# Minibinder variants against the GRK3 RGS domain

The target is the RGS domain of mouse G protein-coupled receptor kinase 3 (GRK3).

Target sequence: TFDKIFNQKIGFLLFKDFCLNEIGEAVPQVKFYEEIKEYEKLDNEEDRLRRSRQMYDAYIMRELLSSTHQFSKQAVEHVQSHLSKKQVTATLFQPYIEEICESLRGDIFQKFMESDKFTRFC

Starting binder sequence: MSVDEQIRAVEAIMEPLIRHFSTRIFDLSAIAEDEGGDPEARARAARELRAAQAQHLALGEPLRRELARLLRQQRRERRRAGLPPAQ

The predicted pose of the binder on its target:
Amino acid sequence: TFDKIFNQKIGFLLFKDFCLNEIGEAVPQVKFYEEIKEYEKLDNEEDRLRRSRQMYDAYIMRELLSSTHQFSKQAVEHVQSHLSKKQVTATLFQPYIEEICESLRGDIFQKFMESDKFTRFC
Amino acid sequence: MSVDEQIRAVEAIMEPLIRHFSTRIFDLSAIAEDEGGDPEARARAARELRAAQAQHLALGEPLRRELARLLRQQRRERRRAGLPPAQ
């Protein structure tokens, strides 16, 4: 159910709105997920390099200011290493997609399914 | 100064700090990971990389802590006023 809702544009937009405007939780994760999906659509290396660096600063470097990290050291090191070598494929952020989805699949998605917003959609 | 103004002020300090250290980290990573490079230069870059990461955390963590406090205050003020979360 999570995967079916999350992979539909309308379902994801309702979930995003729920996170951002109703409960104020998982805001960086949902925003980062959305930007990763847009990054995957870029069709040339120059745009991918420019955009991935912006995303690294906005989402990854900012989280590194915390003594507790949401994302694994492996995910951080994967992206950092590939960016330093300018190796920017469409799947650069795949480890983050996997970790974000795992994080959201639990309590936050359950709250969404119990919300009026989800109920009216279905 | 309002909570919203204080949040913007902290973010204005954090953004250039993040940009500075990300640039330095990537410059050092490129040297440290250059398999064709001078081994001593690579070793020095690796040490400087770890130092830059530690310095980024040390200088930025108080700002992040203050921002987290301000965001909690902003949420409390909006709830008291009957407003939705600002995020």
């Amino acid at each position: 159910t999570f995967d079916k809702i999350f992979n539909q544009k309308i379902g994801f937009l309702l979930f995003k709105d729920f996170c951002l405007n109703e409960i104020g939780e998982a805001v960086p994760q949902v925003k980062f997920y959305e930007e990763i999906k847009e990054y995957e659509k870029l069709d040339n290396e120059e745009d991918r390099l420019r955009r991935s660096r912006q995303m690294y600063d906005a989402y990854i470097m900012r989280e590194l200011l915390s003594s507790t990290h949401q994302f694994s050291k492996q995910a951080v090191e994967h992206v950092q290493s590939h960016l330093s070598k300018k190796q920017v494929t469409a799947t650069l952020f795949q480890p983050y997609i996997e970790e974000i989805c795992e994080s959201l699949r639990g309590d936050i998605f359950q709250k969404f399914m119990e919300s009026d917003k989800f109920t009216r959609f279905c | 100064m309002s909570v919203d103004e204080q949040i913007r002020a902290v973010e204005a300090i954090m953004e250039p700090l993040i940009r500075h250290f990300s640039t330095r980290i990537f410059d050092l990573s490129a040297i440290a990971e250059d398999e064709g490079g001078d081994p001593e230069a690579r070793a020095r870059a690796a040490r400087e990389l770890r130092a830059a990461q530690a310095q980024h955390l040390a200088l930025g963590e108080p700002l992040r802590r203050e921002l987290a406090r301000l965001l909690r205050q902003q949420r409390r003020e909006r709830r008291r006023a009957g407003l939705p979360p600002a995020q």

All structures and binding changes described here are computed predictions, not laboratory measurements.

Trial 1. The starting design, the first incumbent, receives p.Phe26Trp and p.Leu57Gln. Binder Phe26, in helix 1, lies against target Arg53, Tyr56, Gln80, Leu83 and Ser84, while binder Leu57, in helix 2, rests on target Leu65. Put simply, the pair is predicted to make this binder stick less tightly, and it is dropped. Trp26 loses the packing with target Tyr56 and Gln80, Gln57 only grazes the surface, and helix 1 loses contacts with target Arg53 and Arg62. The larger ring may fit poorly, but the loss of a hydrophobic side chain at position 57 could also be responsible.

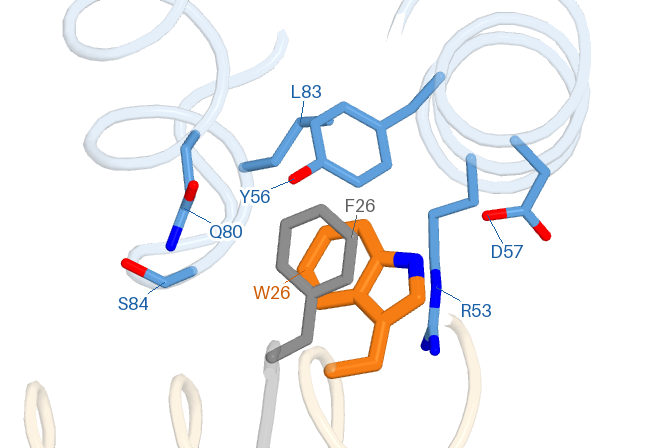
Close-up of p.Phe26Trp, with the old side chain in gray, the new one in orange, and target Arg53, Tyr56, Asp57, Gln80, Leu83 and Ser84 in blue. In every panel, a dashed line is a polar contact in that particular model; the text goes by what most predictions agree on, which may be fewer bonds.

Trial 2. The mutation p.Pro84Thr replaces a proline in the binder's C-terminal loop that just brushes target Asn21. The variant is annotated as affinity-preserving in the prediction, and the incumbent stays. Thr84 makes no lasting contact with the target, which suggests that neither the light touch nor the rigidity of proline matters much here.

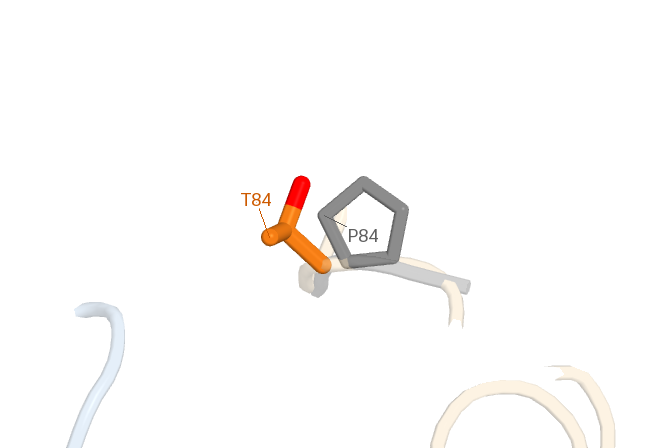
Close-up of p.Pro84Thr, with the old binder laid onto the new pose and no target residue near enough to draw.

Trial 3. The mutation p.Gln87Arg changes the binder's last residue, which lies against target Val27. With it, the modelled association seems to hold, and the incumbent is unchanged. Arg87 only skims target Gly24 and Val27. Chain ends are often mobile, so the original contact probably contributes little.

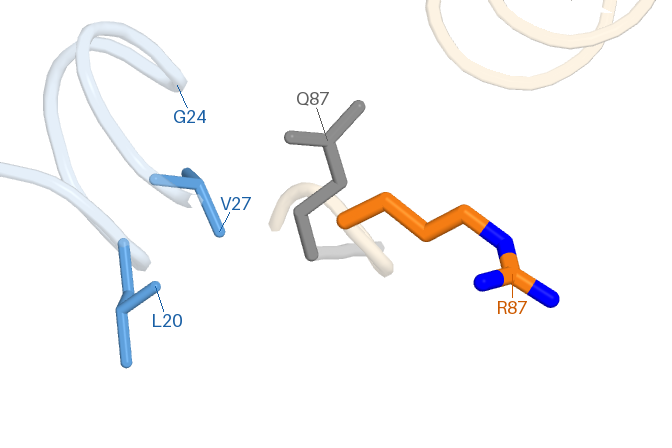
Close-up of p.Gln87Arg with target Leu20, Gly24 and Val27.

Trial 4. The mutations p.Phe26Ser and p.Pro85Asp come together. Binder Phe26 covers the patch around target Tyr56 and Leu83, and binder Pro85, in the terminal loop, touches target Asn21, Glu22 and Gly24. The pair is predicted to make the binder stick far less tightly and is discarded. The variant cannot be placed on the target with confidence, so its contacts are unknown. Small, polar serine plausibly leaves the patch uncovered, and Asp85 may be repelled by target Glu22, but the two effects cannot be separated.

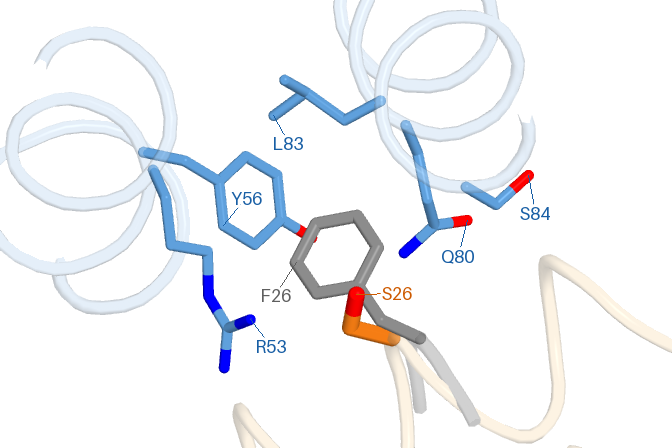
Close-up of p.Phe26Ser, with the variant laid onto the earlier design's pose beside target Arg53, Tyr56, Gln80, Leu83 and Ser84.

Trial 5. The mutation p.Glu61Gln alters a helix 2 glutamate that has only glancing contact with target Leu65 and Ser67. The variant is annotated as strongly affinity-enhancing in the prediction and becomes the incumbent. Gln61 settles against target Leu65. Glutamine has nearly the shape of glutamate without the charge, so a likely reason is that a neutral amide costs less to withdraw from water beside a hydrophobic side chain. The added packing alone seems too modest to explain so large a change.

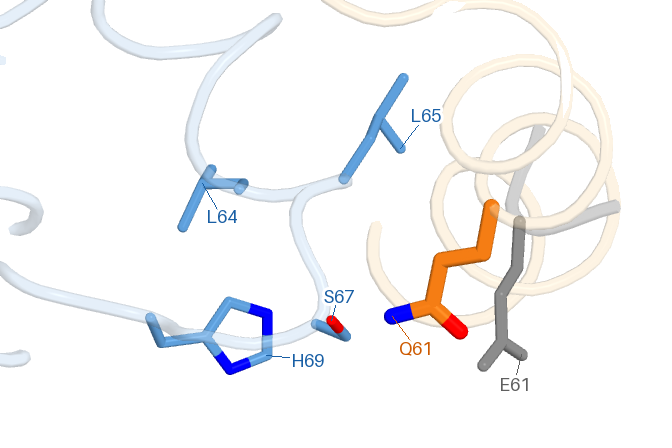
Close-up of p.Glu61Gln with target Leu64, Leu65, Ser67 and His69.

Trial 6. The incumbent, now carrying Gln61, receives p.Glu33Arg and p.Leu49Met. Binder Glu33, in helix 1, hydrogen-bonds to target Ser81 and forms a salt bridge with target Lys85; binder Leu49, in helix 2, scarcely reaches target Gln80. With this pair, the predicted association seems to deteriorate, and neither mutation is kept. Arg33 still touches target Ser81 but makes neither polar interaction, Met49 has no stable contact, and binder Ile25 comes away from target Gln80. Placing a positive charge near the target lysine is the likelier cause, although it is not tested alone.

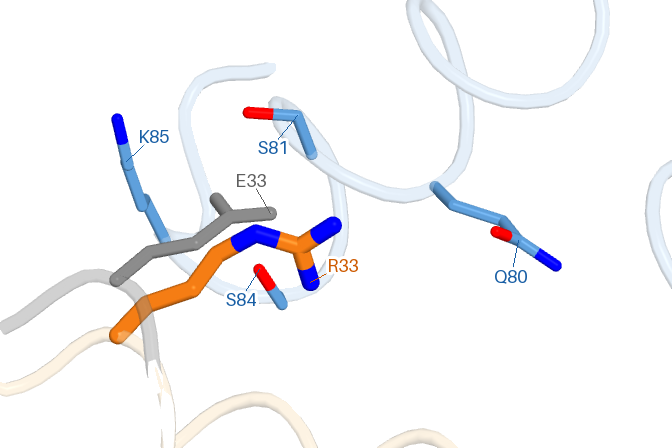
Close-up of p.Glu33Arg with target Gln80, Ser81, Ser84 and Lys85.

Trial 7. The mutations p.Phe26Leu and p.Arg64Tyr are combined. Binder Phe26 occupies the patch formed by target Arg53, Tyr56, Gln80, Leu83 and Ser84. Binder Arg64, in helix 2, rests on target Leu65 with its positive charge close to that of target Arg62. Put simply, the pair is predicted to make the binder stick more tightly, and both mutations enter the incumbent. Leu26 reaches the same residues as phenylalanine. Tyr64 lies against target Arg62, Leu65 and Ser66 and hydrogen-bonds to target Glu63. Elsewhere, binder Thr23 and His56 gain hydrogen bonds, and binder Ala30 meets target Ser84. Exchanging charge repulsion for aromatic packing is a plausible explanation, though a better fit of leucine may also contribute.

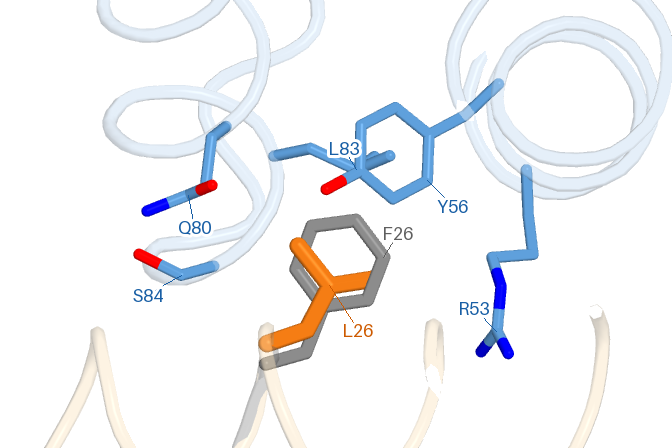
Close-up of p.Phe26Leu with target Arg53, Tyr56, Gln80, Leu83 and Ser84.

Trial 8. The mutation p.Leu67Phe enlarges a helix 2 residue that lightly touches target Arg62. The variant is predicted to be affinity-preserving and is not carried forward. Phe67 lies more fully against that arginine, but the hydrogen bonds from binder His56 to the target Met61 backbone and from binder Tyr64 to target Glu63 disappear. The gain and the losses may cancel.

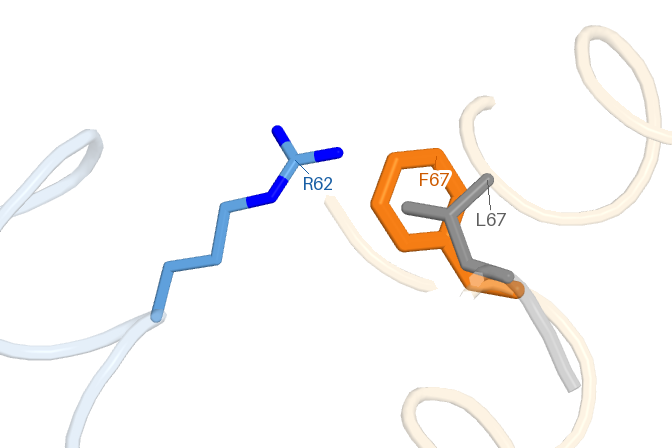
Close-up of p.Leu67Phe with target Arg62.

Trial 9. The mutation p.Ser22Tyr replaces a helix 1 serine that hydrogen-bonds to target Arg53 and Asp57 and sits against target Tyr56 and Met61. With it, the modelled association seems to deteriorate sharply, and the incumbent stays. No reliable bound arrangement emerges from which to read new contacts. Serine probably suits this closely packed spot because it is both small and polar, whereas a tyrosine ring would crowd the target helix and carry its hydroxyl past the original partners.

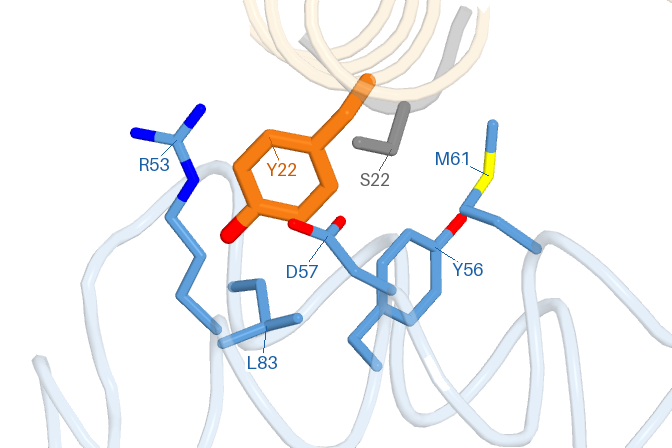
Close-up of p.Ser22Tyr with target Arg53, Tyr56, Asp57, Met61 and Leu83.

Trial 10. The mutation p.Arg75Gln removes a charge late in helix 2, where the arginine leans on Gly24 in a target loop. The binder is expected to stick about as tightly as before, and the incumbent is retained. Gln75 has no persistent partner on the target, so this outlying contact appears dispensable.

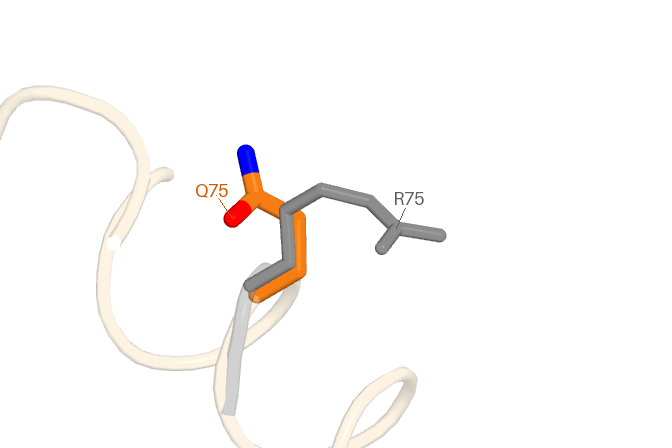
Close-up of p.Arg75Gln, with the old binder laid onto the new pose and no target residue within drawing distance.

Trial 11. The mutation p.His56Tyr changes a helix 2 histidine that lies against target Met61 and Leu65 and hydrogen-bonds to the backbone of that methionine. The variant is annotated as affinity-preserving in the prediction and is not adopted. Tyr56 reproduces both the packing and the hydrogen bond, although binder Ile18, Leu57 and Tyr64 lose some contact with the target. Either ring, each bearing a hydrogen-bond donor, seems able to do this job.

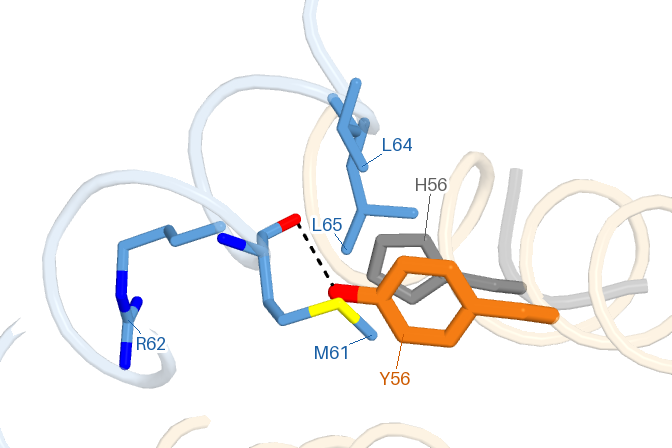
Close-up of p.His56Tyr with target Met61, Arg62, Leu64 and Leu65.

Trial 12. The mutations p.Gln53Val and p.Leu57Lys both fall in helix 2. Binder Gln53 grazes target Gln80, and binder Leu57 rests, in this incumbent, on target Leu64. With the pair, the computed association seems to hold, and the incumbent stands. Val53 makes no steady contact, and Lys57 only brushes target Leu64, Leu65 and His69. Binder Ser29 gains a hydrogen bond to target Ser84, while binder Tyr64 loses its bond to target Glu63. A leucine at position 57 thus appears optional, which points tentatively to Trp26 as the problem in trial 1.

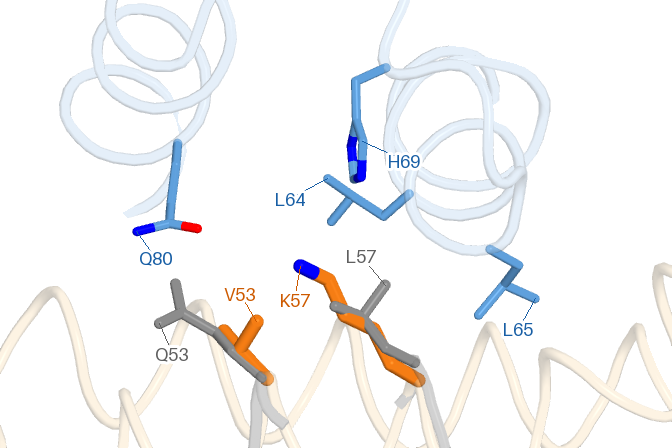
Close-up of p.Leu57Lys and p.Gln53Val with target Leu64, Leu65, His69 and Gln80.

Trial 13. The mutation p.Thr23Asp puts an acid in helix 1, where threonine hydrogen-bonds to target Arg53. Put simply, it is predicted to leave the binder sticking much as before, and threonine is retained. Asp23 forms a salt bridge with the same arginine. The attraction may be offset by the cost of stripping water from the charged groups, leaving no advantage over a neutral hydrogen bond.

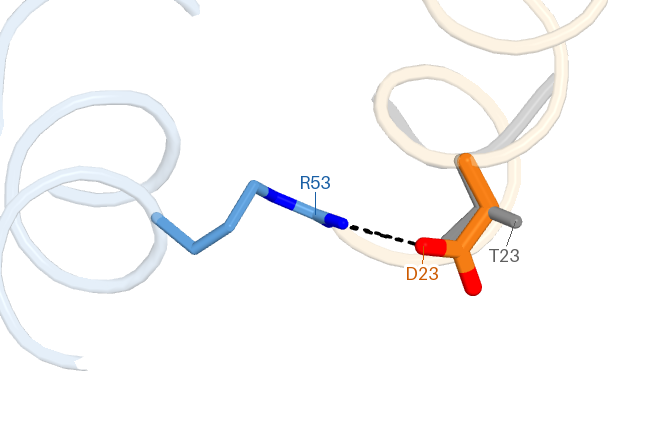
Close-up of p.Thr23Asp with target Arg53.

Trial 14. The mutation p.Arg79Thr shortens a residue near the end of helix 2 that has no consistent contact with the target. The variant is computed to be affinity-preserving, and the incumbent remains. Thr79 is likewise unengaged, as expected for a position outside the working interface.

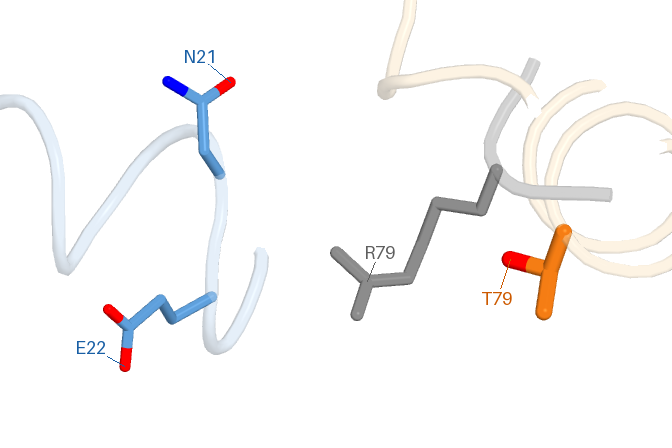
Close-up of p.Arg79Thr with target Asn21 and Glu22.

Trial 15. The mutation p.Ser29His enlarges a helix 1 residue that skims target Gln80, Ser81 and Ser84. With it, the predicted association seems to hold, and the mutation is not kept. His29 lies against target Gln80 and hydrogen-bonds to it. However, binder Ile25 loses its packing with target Met61 and Gln80, as does binder Glu33 with target Lys85. The histidine appears to gain contact at its neighbours' expense.

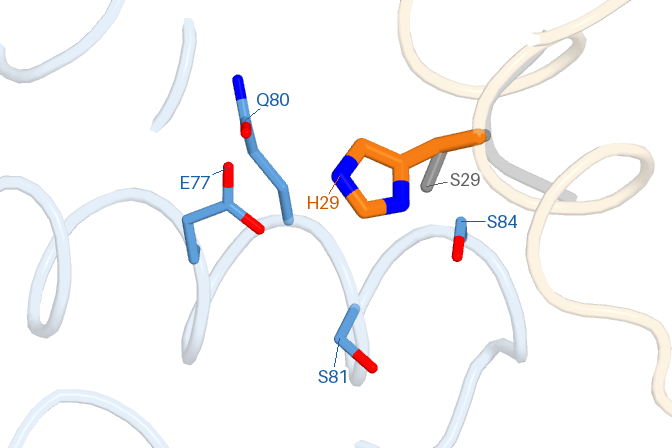
Close-up of p.Ser29His with target Glu77, Gln80, Ser81 and Ser84.

Trial 16. The mutations p.Leu67Asp and p.Arg75His are paired in helix 2. Binder Leu67 just reaches target Arg62, and binder Arg75 rests on target Gly24. The binder is predicted to stick about as tightly as before, so the incumbent is unchanged. Asp67 makes a salt bridge with target Arg62, His75 has no regular contact, and binder Leu57 parts from target Leu64. Together with trial 8, this suggests that position 67 is peripheral, since neither a ring nor an acid beside the target arginine brings a net benefit.

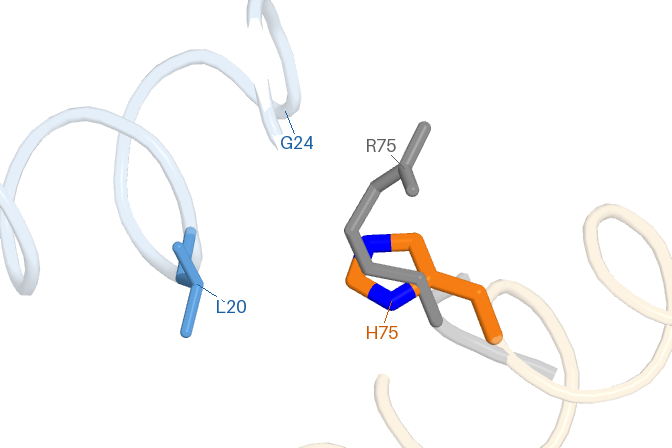
Close-up of p.Arg75His with target Leu20 and Gly24.

Trial 17. The mutation p.Gly60Ala adds a methyl group in helix 2, where glycine barely meets target Leu65. The variant is annotated as affinity-preserving in the prediction and is set aside. Ala60 presses against that leucine, and binder Arg19 and Gln61 gain hydrogen bonds. Meanwhile, binder Ile18 loses contact with target Leu65, binder Leu57 leaves target Leu64, and binder His56 loses its hydrogen bond. The methyl seems to be accommodated by redistributing contacts.

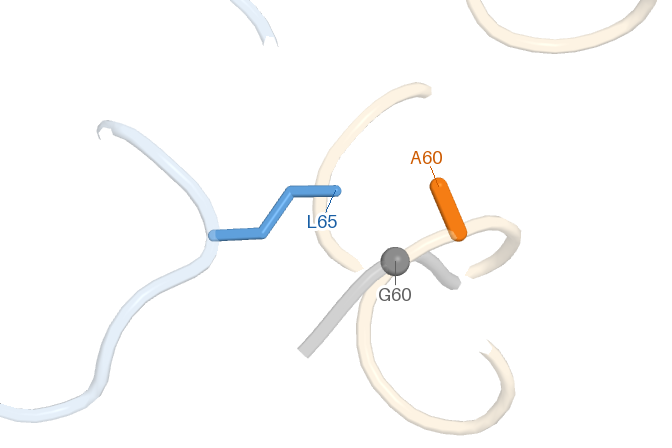
Close-up of p.Gly60Ala with target Leu65.

Trial 18. The mutations p.Ala41Asp and p.Arg42Lys alter the beginning of helix 2, where neither original residue engages the target. With them, the modelled association seems to hold, and the incumbent stays. The new side chains also make no lasting contact, which probably explains the tolerance. The backbone of binder Gln87 gains a hydrogen bond to target Lys31 and binder Leu57 loses target Leu64, shifts with no evident link to the mutated sites.

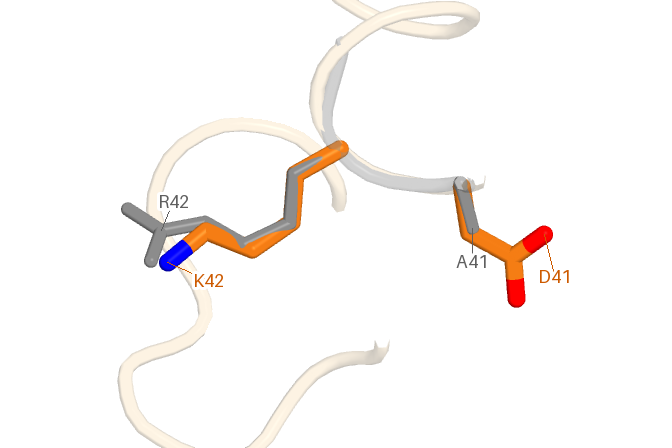
Close-up of p.Ala41Asp and p.Arg42Lys, with no target residue near enough to draw.

Trial 19. The mutations p.Glu11Gln and p.Arg19Tyr remove opposite charges from helix 1. Binder Glu11 forms a salt bridge with target Arg62, while binder Arg19 pairs with target Asp57 and lies against the similarly charged target Arg53. Put simply, the pair is predicted to leave binding about as tight as before, and it is not adopted. Gln11 only grazes target Arg62. Tyr19 rests on target Arg53, with a backbone hydrogen bond between them, and binder Ile18 loses target Leu65. Relief of repulsion may balance the lost salt bridges, or those bridges may simply contribute little.

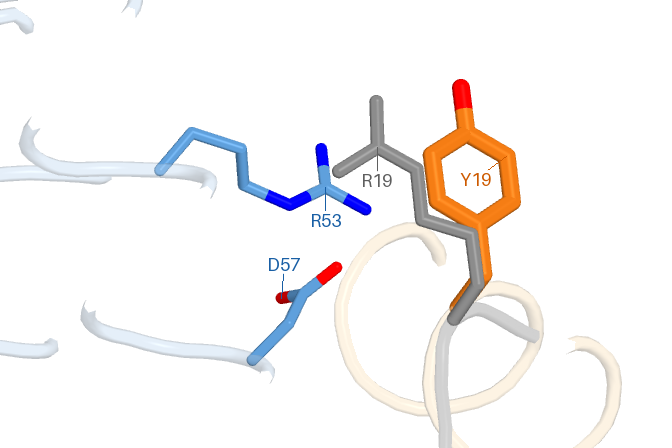
Close-up of p.Arg19Tyr with target Arg53 and Asp57.

The best design of the series is the incumbent from trial 7, which carries p.Phe26Leu, p.Glu61Gln and p.Arg64Tyr. Its predicted binding is far better than that of the starting design, and its interface is modelled with confidence.

Final binder sequence: MSVDEQIRAVEAIMEPLIRHFSTRILDLSAIAEDEGGDPEARARAARELRAAQAQHLALGQPLYRELARLLRQQRRERRRAGLPPAQ

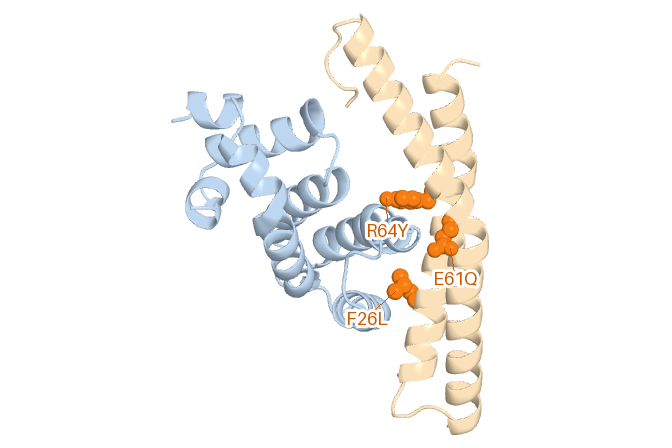
The whole final complex, with the target in pale blue, the binder in pale orange and the side chains that differ from the start as orange spheres.

On binder helix 1, the predictions favor a small polar residue at position 22, where serine bonds to target Arg53 and Asp57. They favor leucine or phenylalanine at position 26, covering the patch around target Tyr56 and Leu83, and an acid at position 33, facing target Ser81 and Lys85. Binder Met14, Ile18 and Ile25 add hydrophobic packing, although no trial varies them.

On binder helix 2, the predictions favor uncharged side chains around target Met61, Arg62 and Leu65. Glutamine at position 61 has the clearest support, because its large predicted gain comes from a single mutation. Tyrosine at position 64 is favored in combination with binder Leu26, and position 56 accepts histidine or tyrosine. Binder positions 23, 29, 60 and 67, the ends of helix 2, and positions 84 and 87 tolerate the changes tried without benefit, even where a new contact forms.

The predictions argue most directly against a bulky residue at binder position 22 and a negative charge at position 61. On the weaker evidence of paired mutations, they also disfavor tryptophan or serine at position 26, and arginine at positions 33 and 64, which face target Lys85 and Arg62 respectively.